Designing a minibinder against a Bacillales YbjN domain-containing protein

The target is a YbjN domain-containing protein from Bacillales.

Target sequence: MSNVAEFRDFLTSEKIYMNELNEDGTTFFRAEQKLKDGWKVLLVFAFNQDENVADLFCFNVAELKNPDKMQAVHTLLNEYNANFRYSKLYEENGTISIRYSYSIEGEFIPDLAFRKLIMLLETAQQVYPRLMEVIWS

Starting binder, the first template: MKKKVEFMFNIKYFRGYFLKELKEAMGEDAKLGRKKRILLKIVDENGNERELEGEFSLEEVEKILESLDNDNVEFFVEE

Predicted starting complex, target first:
Amino acid sequence: MSNVAEFRDFLTSEKIYMNELNEDGTTFFRAEQKLKDGWKVLLVFAFNQDENVADLFCFNVAELKNPDKMQAVHTLLNEYNANFRYSKLYEENGTISIRYSYSIEGEFIPDLAFRKLIMLLETAQQVYPRLMEVIWS
Amino acid sequence: MKKKVEFMFNIKYFRGYFLKELKEAMGEDAKLGRKKRILLKIVDENGNERELEGEFSLEEVEKILESLDNDNVEFFVEE
Repeated sequence: MSNVAEFRDFLTSEKIYMNELNEDGTTFFRAEQKLKDGWKVLLVFAFNQDENVADLFCFNVAELKNPDKMQAVHTLLNEYNANFRYSKLYEENGTISIRYSYSIEGEFIPDLAFRKLIMLLETAQQVYPRLMEVIWS
Repeated sequence: MKKKVEFMFNIKYFRGYFLKELKEAMGEDAKLGRKKRILLKIVDENGNERELEGEFSLEEVEKILESLDNDNVEFFVEE
């Protein structure tokens, strides 16, 4: 059974719904989630074509529209990245997101993989208040 | 009361995960079909908040969740 099929079966067995899409050999699963403050993020679990790399995302944790705050935001992201062991925070075109990627070596364990995605959501919840302070200061 | 995670679960996507986390928080009482004092905080699509507090079994909470769709839910369980 492919790793994608194993992940799909895990989601079904756990009654977790994620939208499954396939584009250019990449299969990915998406789910919307709100942070405690009501802000909406997008969780994504993606497999590369060979299904031996997993790319995990928590998109749209914050939006930065004021270019005067860009350097302060980048400084804060660098401080977070130095502190978090796994989660990588980044800014791209004014959107702050979080990612984590790993090589799938040996047996794919869907429950563990899903917990890694939840880790990104937990990171987003933890950093959101300070990000808002910096962005709107 | 105690809760296990620091965010509300979107029930449209994470109904099963919510129930799994609740089951762990209820411990043996969930396995035995027993009730525990539970507070549910529910936020609908429009941001309207409501609370349901009472003695619930895991199965009763699952039935409550069947009436929800794109709502966000948080639980607290009393030990």

All structures and outcomes here come from computation, and none from experiment.

Problem 1. What follows from serine in place of the binder's Glu6 and glutamine in place of Phe7, both loop residues, with aspartate in place of Asn72 in strand 4?

Solution. The design is superior by the score and becomes the template. Ser6 gains a backbone hydrogen bond to target Lys36, and Gln7 lies against target Glu122 and Gln125, where phenylalanine met Leu121 and Glu122. Asp72 stays against target Lys34, adding a salt bridge to it and a hydrogen bond to Gln33. No single change can be credited.

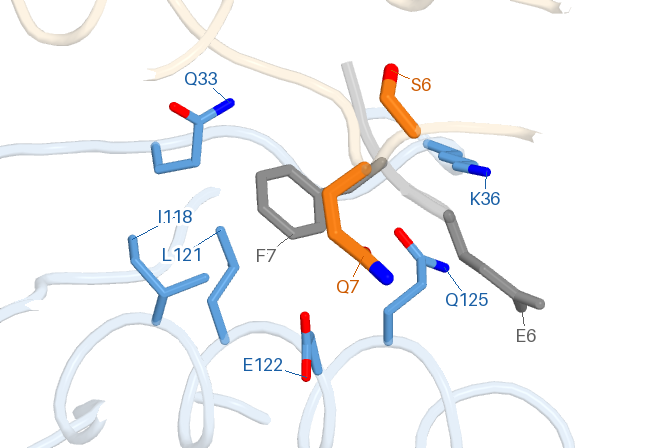
Glutamine in place of Phe7 and serine in place of Glu6, old side chains gray and new orange, with target Lys36, Glu122 and Gln125 in blue. Only one of the repeated predictions is pictured each time, with dashes for its possible hydrogen bonds; the text follows the consensus of the predictions, so the two can differ.

Problem 2. How does the binder fare with aspartate in place of both Ser6 and Glu45, in loops, and isoleucine in place of Tyr17 in helix 1?

Solution. It is far inferior by the score, with no reliable placement on the target. Binder Tyr17 covers target Ile16, Phe114 and Ile118, a hydrophobic patch that isoleucine may fill poorly, though either aspartate could also contribute.

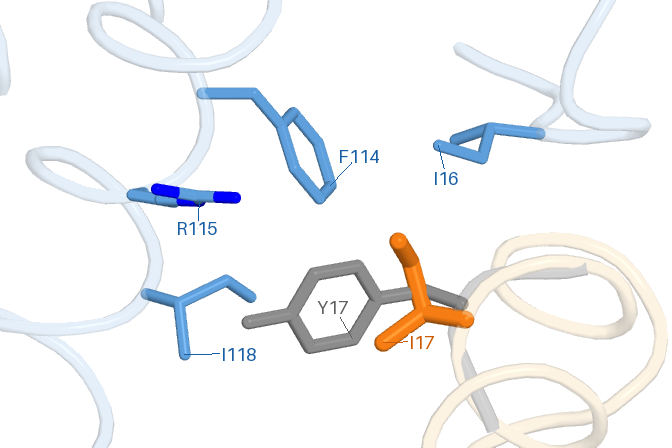
Isoleucine in place of binder Tyr17, with target Ile16, Phe114 and Ile118.

Problem 3. What about histidine in place of Phe9 and phenylalanine in place of Lys12, in the binder's loop?

Solution. By the score this is far inferior, and the complex is uncertain. Phe9 rests against target Ile118, which may suit the more polar histidine less well. Lys12 only grazes target Tyr17, but the two effects cannot be separated.

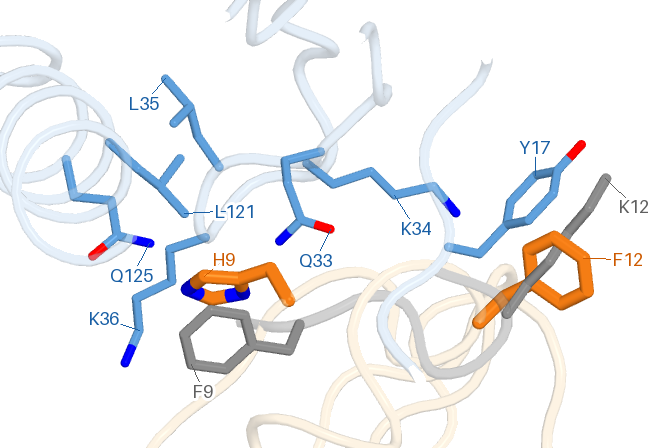
Histidine in place of Phe9 and phenylalanine in place of Lys12, with target Tyr17, Gln33 and Leu121.

Problem 4. What does aspartate in place of the binder's loop residue Asn70 do?

Solution. The designs are about level by the score, so the template stays. Neither residue has a lasting contact with the target.

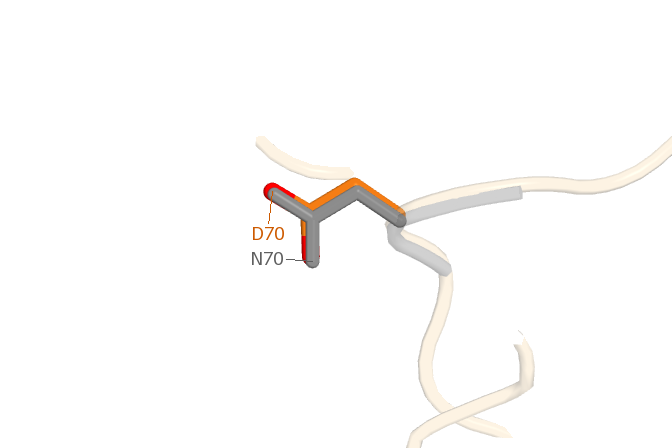
Aspartate in place of Asn70, with no target residue close enough to draw.

Problem 5. What comes of lysine in place of Leu32 in the binder's helix 2?

Solution. This step gives a new template, superior by the score. Neither side chain steadily engages the target, so contacts do not explain the gain.

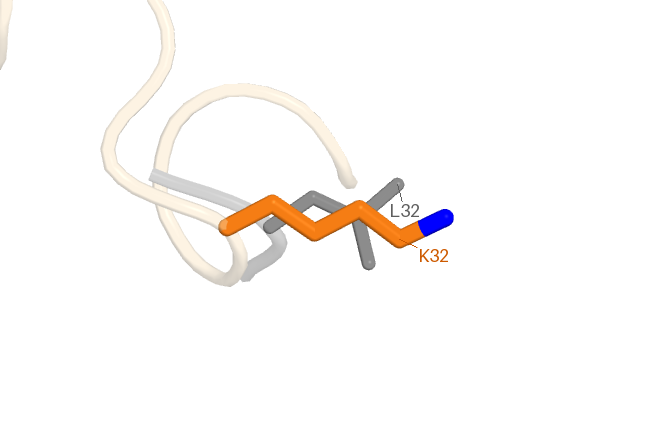
Lysine in place of Leu32, with no target residue in range.

Problem 6. What if the binder takes valine in place of loop residue Met8, plus arginine in place of Tyr17 and lysine in place of Glu21 in helix 1?

Solution. The result is far inferior by the score and cannot be positioned with confidence. In the template, Met8 meets target Gln33 and Lys36, Tyr17 covers the hydrophobic patch, and Glu21 pairs with target Arg115. New positive charges near that patch and Arg115 are a plausible cause.

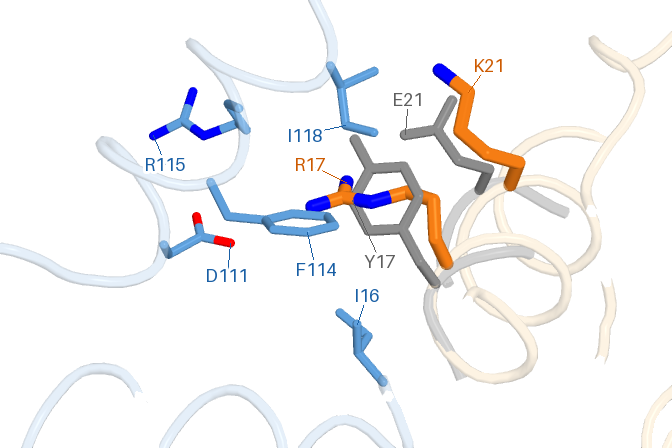
Arginine in place of binder Tyr17 and lysine in place of Glu21, with target Phe114, Arg115 and Ile118.

Problem 7. How does lysine in place of the binder's loop residue Gln7 compare?

Solution. It is inferior by the score. Lys7 turns the contact with target Glu122 into a salt bridge and also reaches Ile118. However, binder Met8 leaves target Lys36, and binder Glu21 loses its bridge to target Arg115. These losses may outweigh the new charge pair.

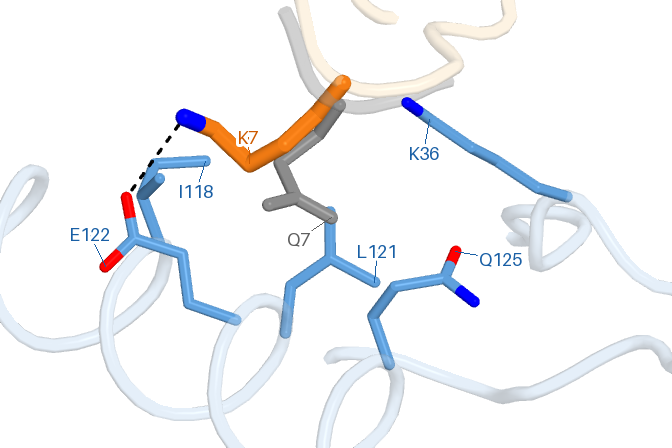
Lysine in place of Gln7, with target Lys36, Ile118 and Glu122.

Problem 8. What results from asparagine in place of the binder's loop residue Met8 and glutamine in place of Arg15 in helix 1?

Solution. By the score, the pair is inferior. Asn8 stays against target Lys36 but hydrogen-bonds to the backbone of Lys34, replacing Met8's backbone bond to target Gln33. Gln15 removes a like charge near target Lys15, while binder Glu21 loses its salt bridge. Either change could be responsible.

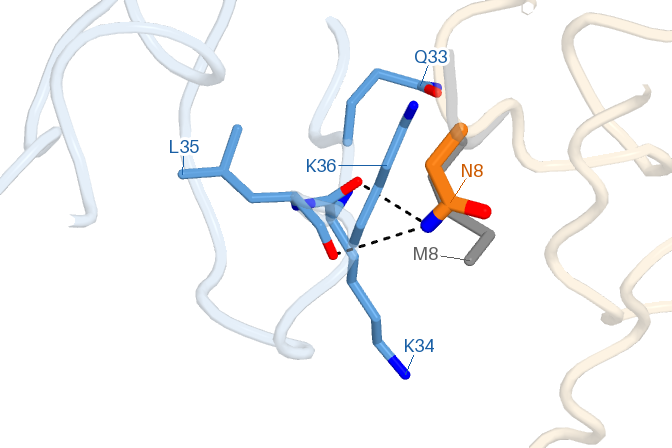
Asparagine in place of Met8, with target Gln33, Lys34 and Lys36.

Problem 9. What happens with proline in place of Gly16 in the binder's helix 1?

Solution. The design is far inferior by the score, and no dependable complex emerges. Gly16 shares a backbone hydrogen bond with target Lys15. Proline lacks an amide hydrogen and adds a ring, so it probably disrupts this close approach.

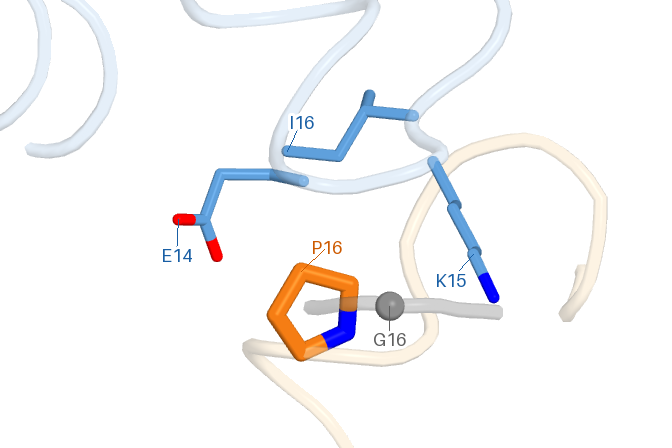
Proline in place of Gly16, with target Glu14, Lys15 and Ile16.

Problem 10. How does arginine in place of the binder's loop residue Lys12 fare?

Solution. It proves inferior by the score. Both residues merely brush target Tyr17, but binder Tyr13 loses contact with target Ala31, and binder Phe14 with target Leu43. The change may unsettle these aromatic neighbours.

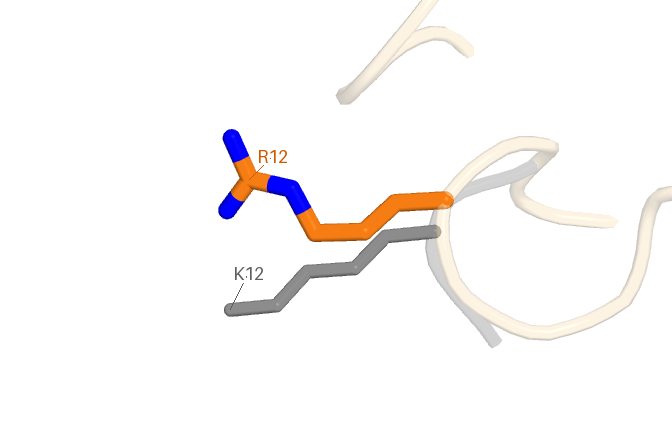
Arginine in place of Lys12, with no target residue near enough to show.

Problem 11. What is the effect of isoleucine in place of Phe9 in the same loop?

Solution. Far inferior by the score, this binder has no trustworthy position on the target. The change stands alone, which suggests that a branched hydrophobic side chain cannot replace the flat ring against target Ile118.

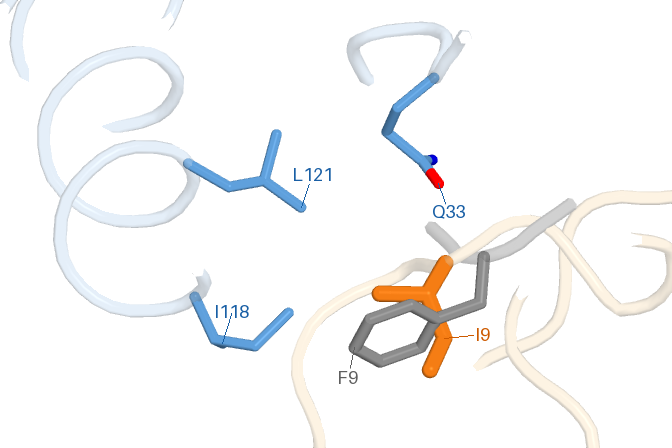
Isoleucine in place of Phe9, with target Gln33, Ile118 and Leu121.

Problem 12. What about glutamine in place of Glu74 in the binder's strand 4?

Solution. The change is inferior by the score. Glu74 forms a salt bridge with target Lys36, whereas neutral glutamine holds no steady contact. Binder Ser6 and Met8 also lose Lys36, and binder Phe14 leaves target Gln33. The negative charge may hold that lysine where the loop can reach it.

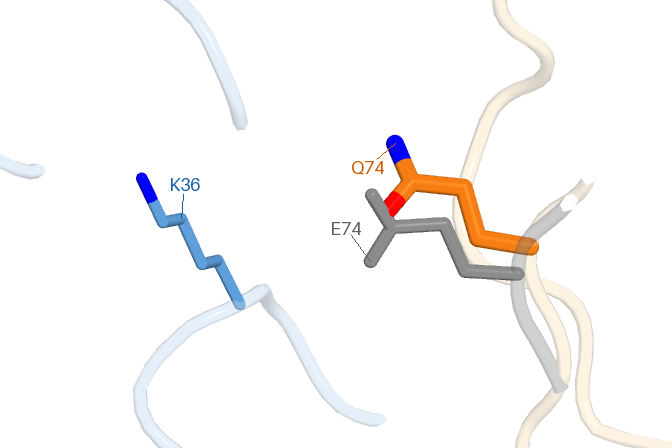
Glutamine in place of Glu74, with target Lys36.

Problem 13. What happens with proline in place of Arg15 in the binder's helix 1?

Solution. Superior by the score, this becomes the template. Arginine's charge sat near target Lys15, while Pro15 leans on target Tyr17, taking over that packing from binder Tyr13. Tyr13 now meets target Glu32, binder Asp44 gains a backbone hydrogen bond to target Lys34, and binder Phe14 leaves target Gln33. Reduced repulsion may help, but the inferior step 8 also removed this charge, so proline's ring and its suitability for a helix start may matter too.

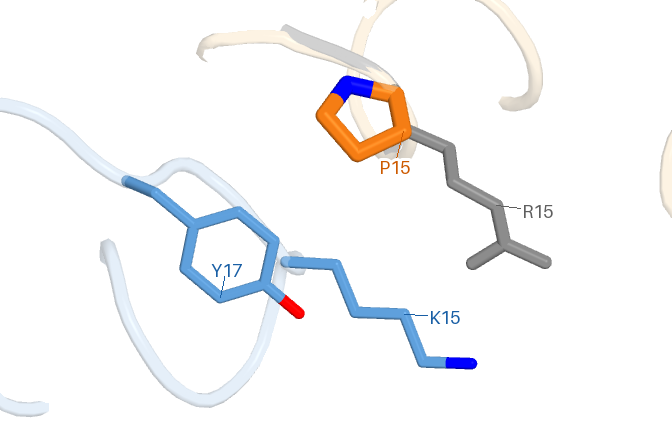
Proline in place of Arg15, with target Lys15 and Tyr17.

Problem 14. What does isoleucine in place of the binder's loop residue Lys12 do?

Solution. It leaves the design inferior by the score. Contact with target Tyr17 remains marginal. Binder Phe14 regains target Gln33, but binder Asp44 loses its bond to target Lys34. As with arginine, the cost appears indirect.

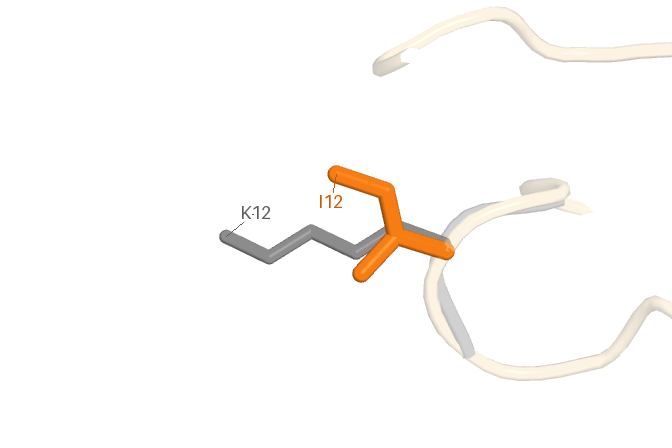
Isoleucine in place of Lys12, with no target residue close enough to draw.

Problem 15. How does the binder fare with tyrosine in place of loop residue Gln7 and arginine in place of Gly16 in helix 1?

Solution. By the score it is far inferior, and its placement is unresolved. Gln7 lies against target Glu122, and Gly16 bonds to the backbone of target Lys15. Crowding at position 16 would fit step 9, though tyrosine may share the blame.

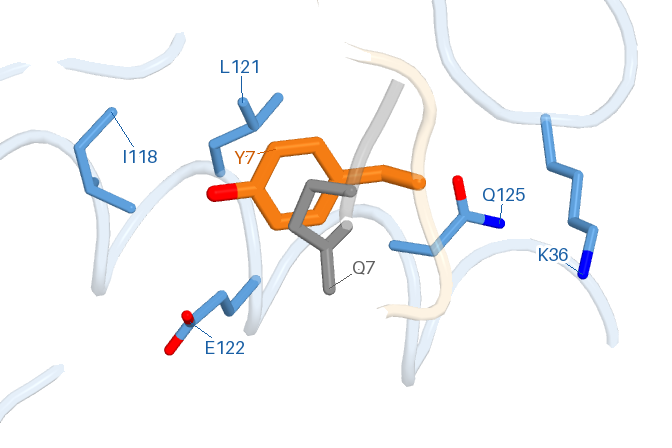
Tyrosine in place of Gln7, with target Leu121, Glu122 and Gln125.

Problem 16. What follows from tyrosine in place of the binder's loop residue Asn10 and glutamate in place of Pro15 in helix 1?

Solution. This step is far inferior by the score and yields no convincing complex. Asn10 makes a backbone hydrogen bond to target Gln33, and Pro15 rests on target Tyr17. Added bulk or lost rigidity could disturb this stretch.

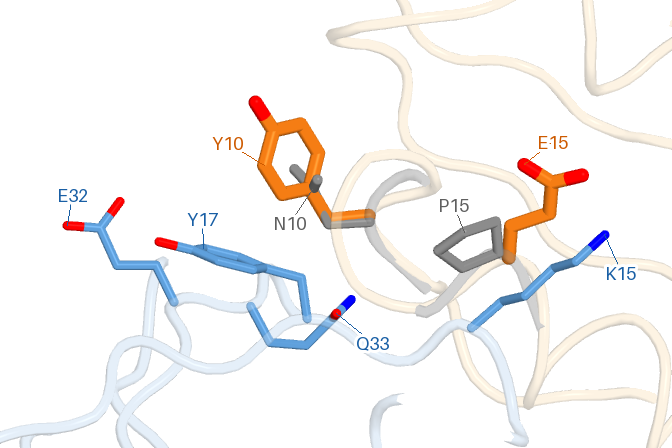
Tyrosine in place of Asn10 and glutamate in place of Pro15, with target Lys15, Tyr17 and Gln33.

Problem 17. What comes of aspartate in place of the binder's loop residue Asn70 and glutamate in place of Phe76 in strand 4?

Solution. The design is superior by the score, and both changes are kept. Neither position steadily touches the target before or after, so contacts offer no explanation. Asp70 alone made little difference in step 4, which hints at Glu76, although that template was different.

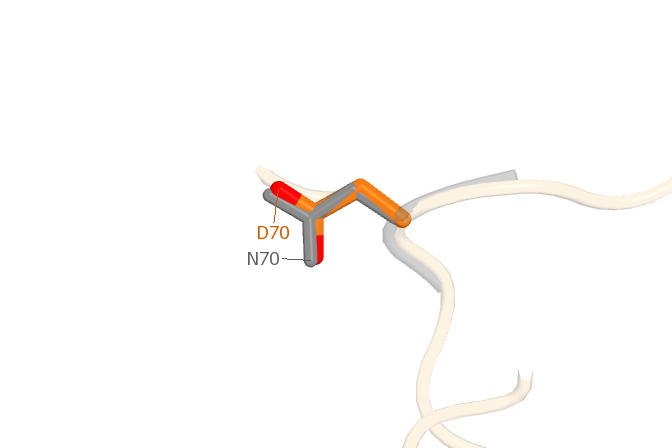
Aspartate in place of Asn70, with no target residue in range.

The best design combines steps 1, 5, 13 and 17. It is far superior to the start by the score, and its interface is predicted with confidence.

Final sequence: MKKKVSQMFNIKYFPGYFLKELKEAMGEDAKKGRKKRILLKIVDENGNERELEGEFSLEEVEKILESLDDDDVEFEVEE

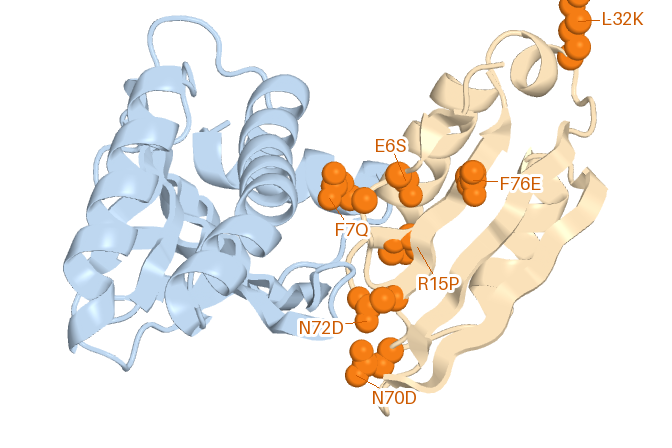
The final complex, with the target pale blue, the binder pale orange and side chains that differ from the start as orange spheres.

The predictions favor aromatic binder residues on the target's hydrophobic surface: Phe9 against Ile118, Phe14 against Ile16, Ala31, Leu43 and Phe114, and Tyr17 against Ile16, Phe114 and Ile118. Of these, only Phe9 is tested alone. Backbone hydrogen bonds from binder Ser6, Met8, Asn10, Tyr13 and Gly16 align this stretch, with proline favored at position 15 and glycine at 16. Around it, the favored design pairs opposite charges: binder Lys20, Asp72 and Glu74 with target Asp111, Lys34 and Lys36, respectively.

In the binder, the predictions most strongly disfavor isoleucine at 9 and proline at 16. They also count against lysine at 7, arginine or isoleucine at 12, and neutral glutamine at 74. Replacing Asn10 or Tyr17 looks risky too, although that evidence comes only from combined changes.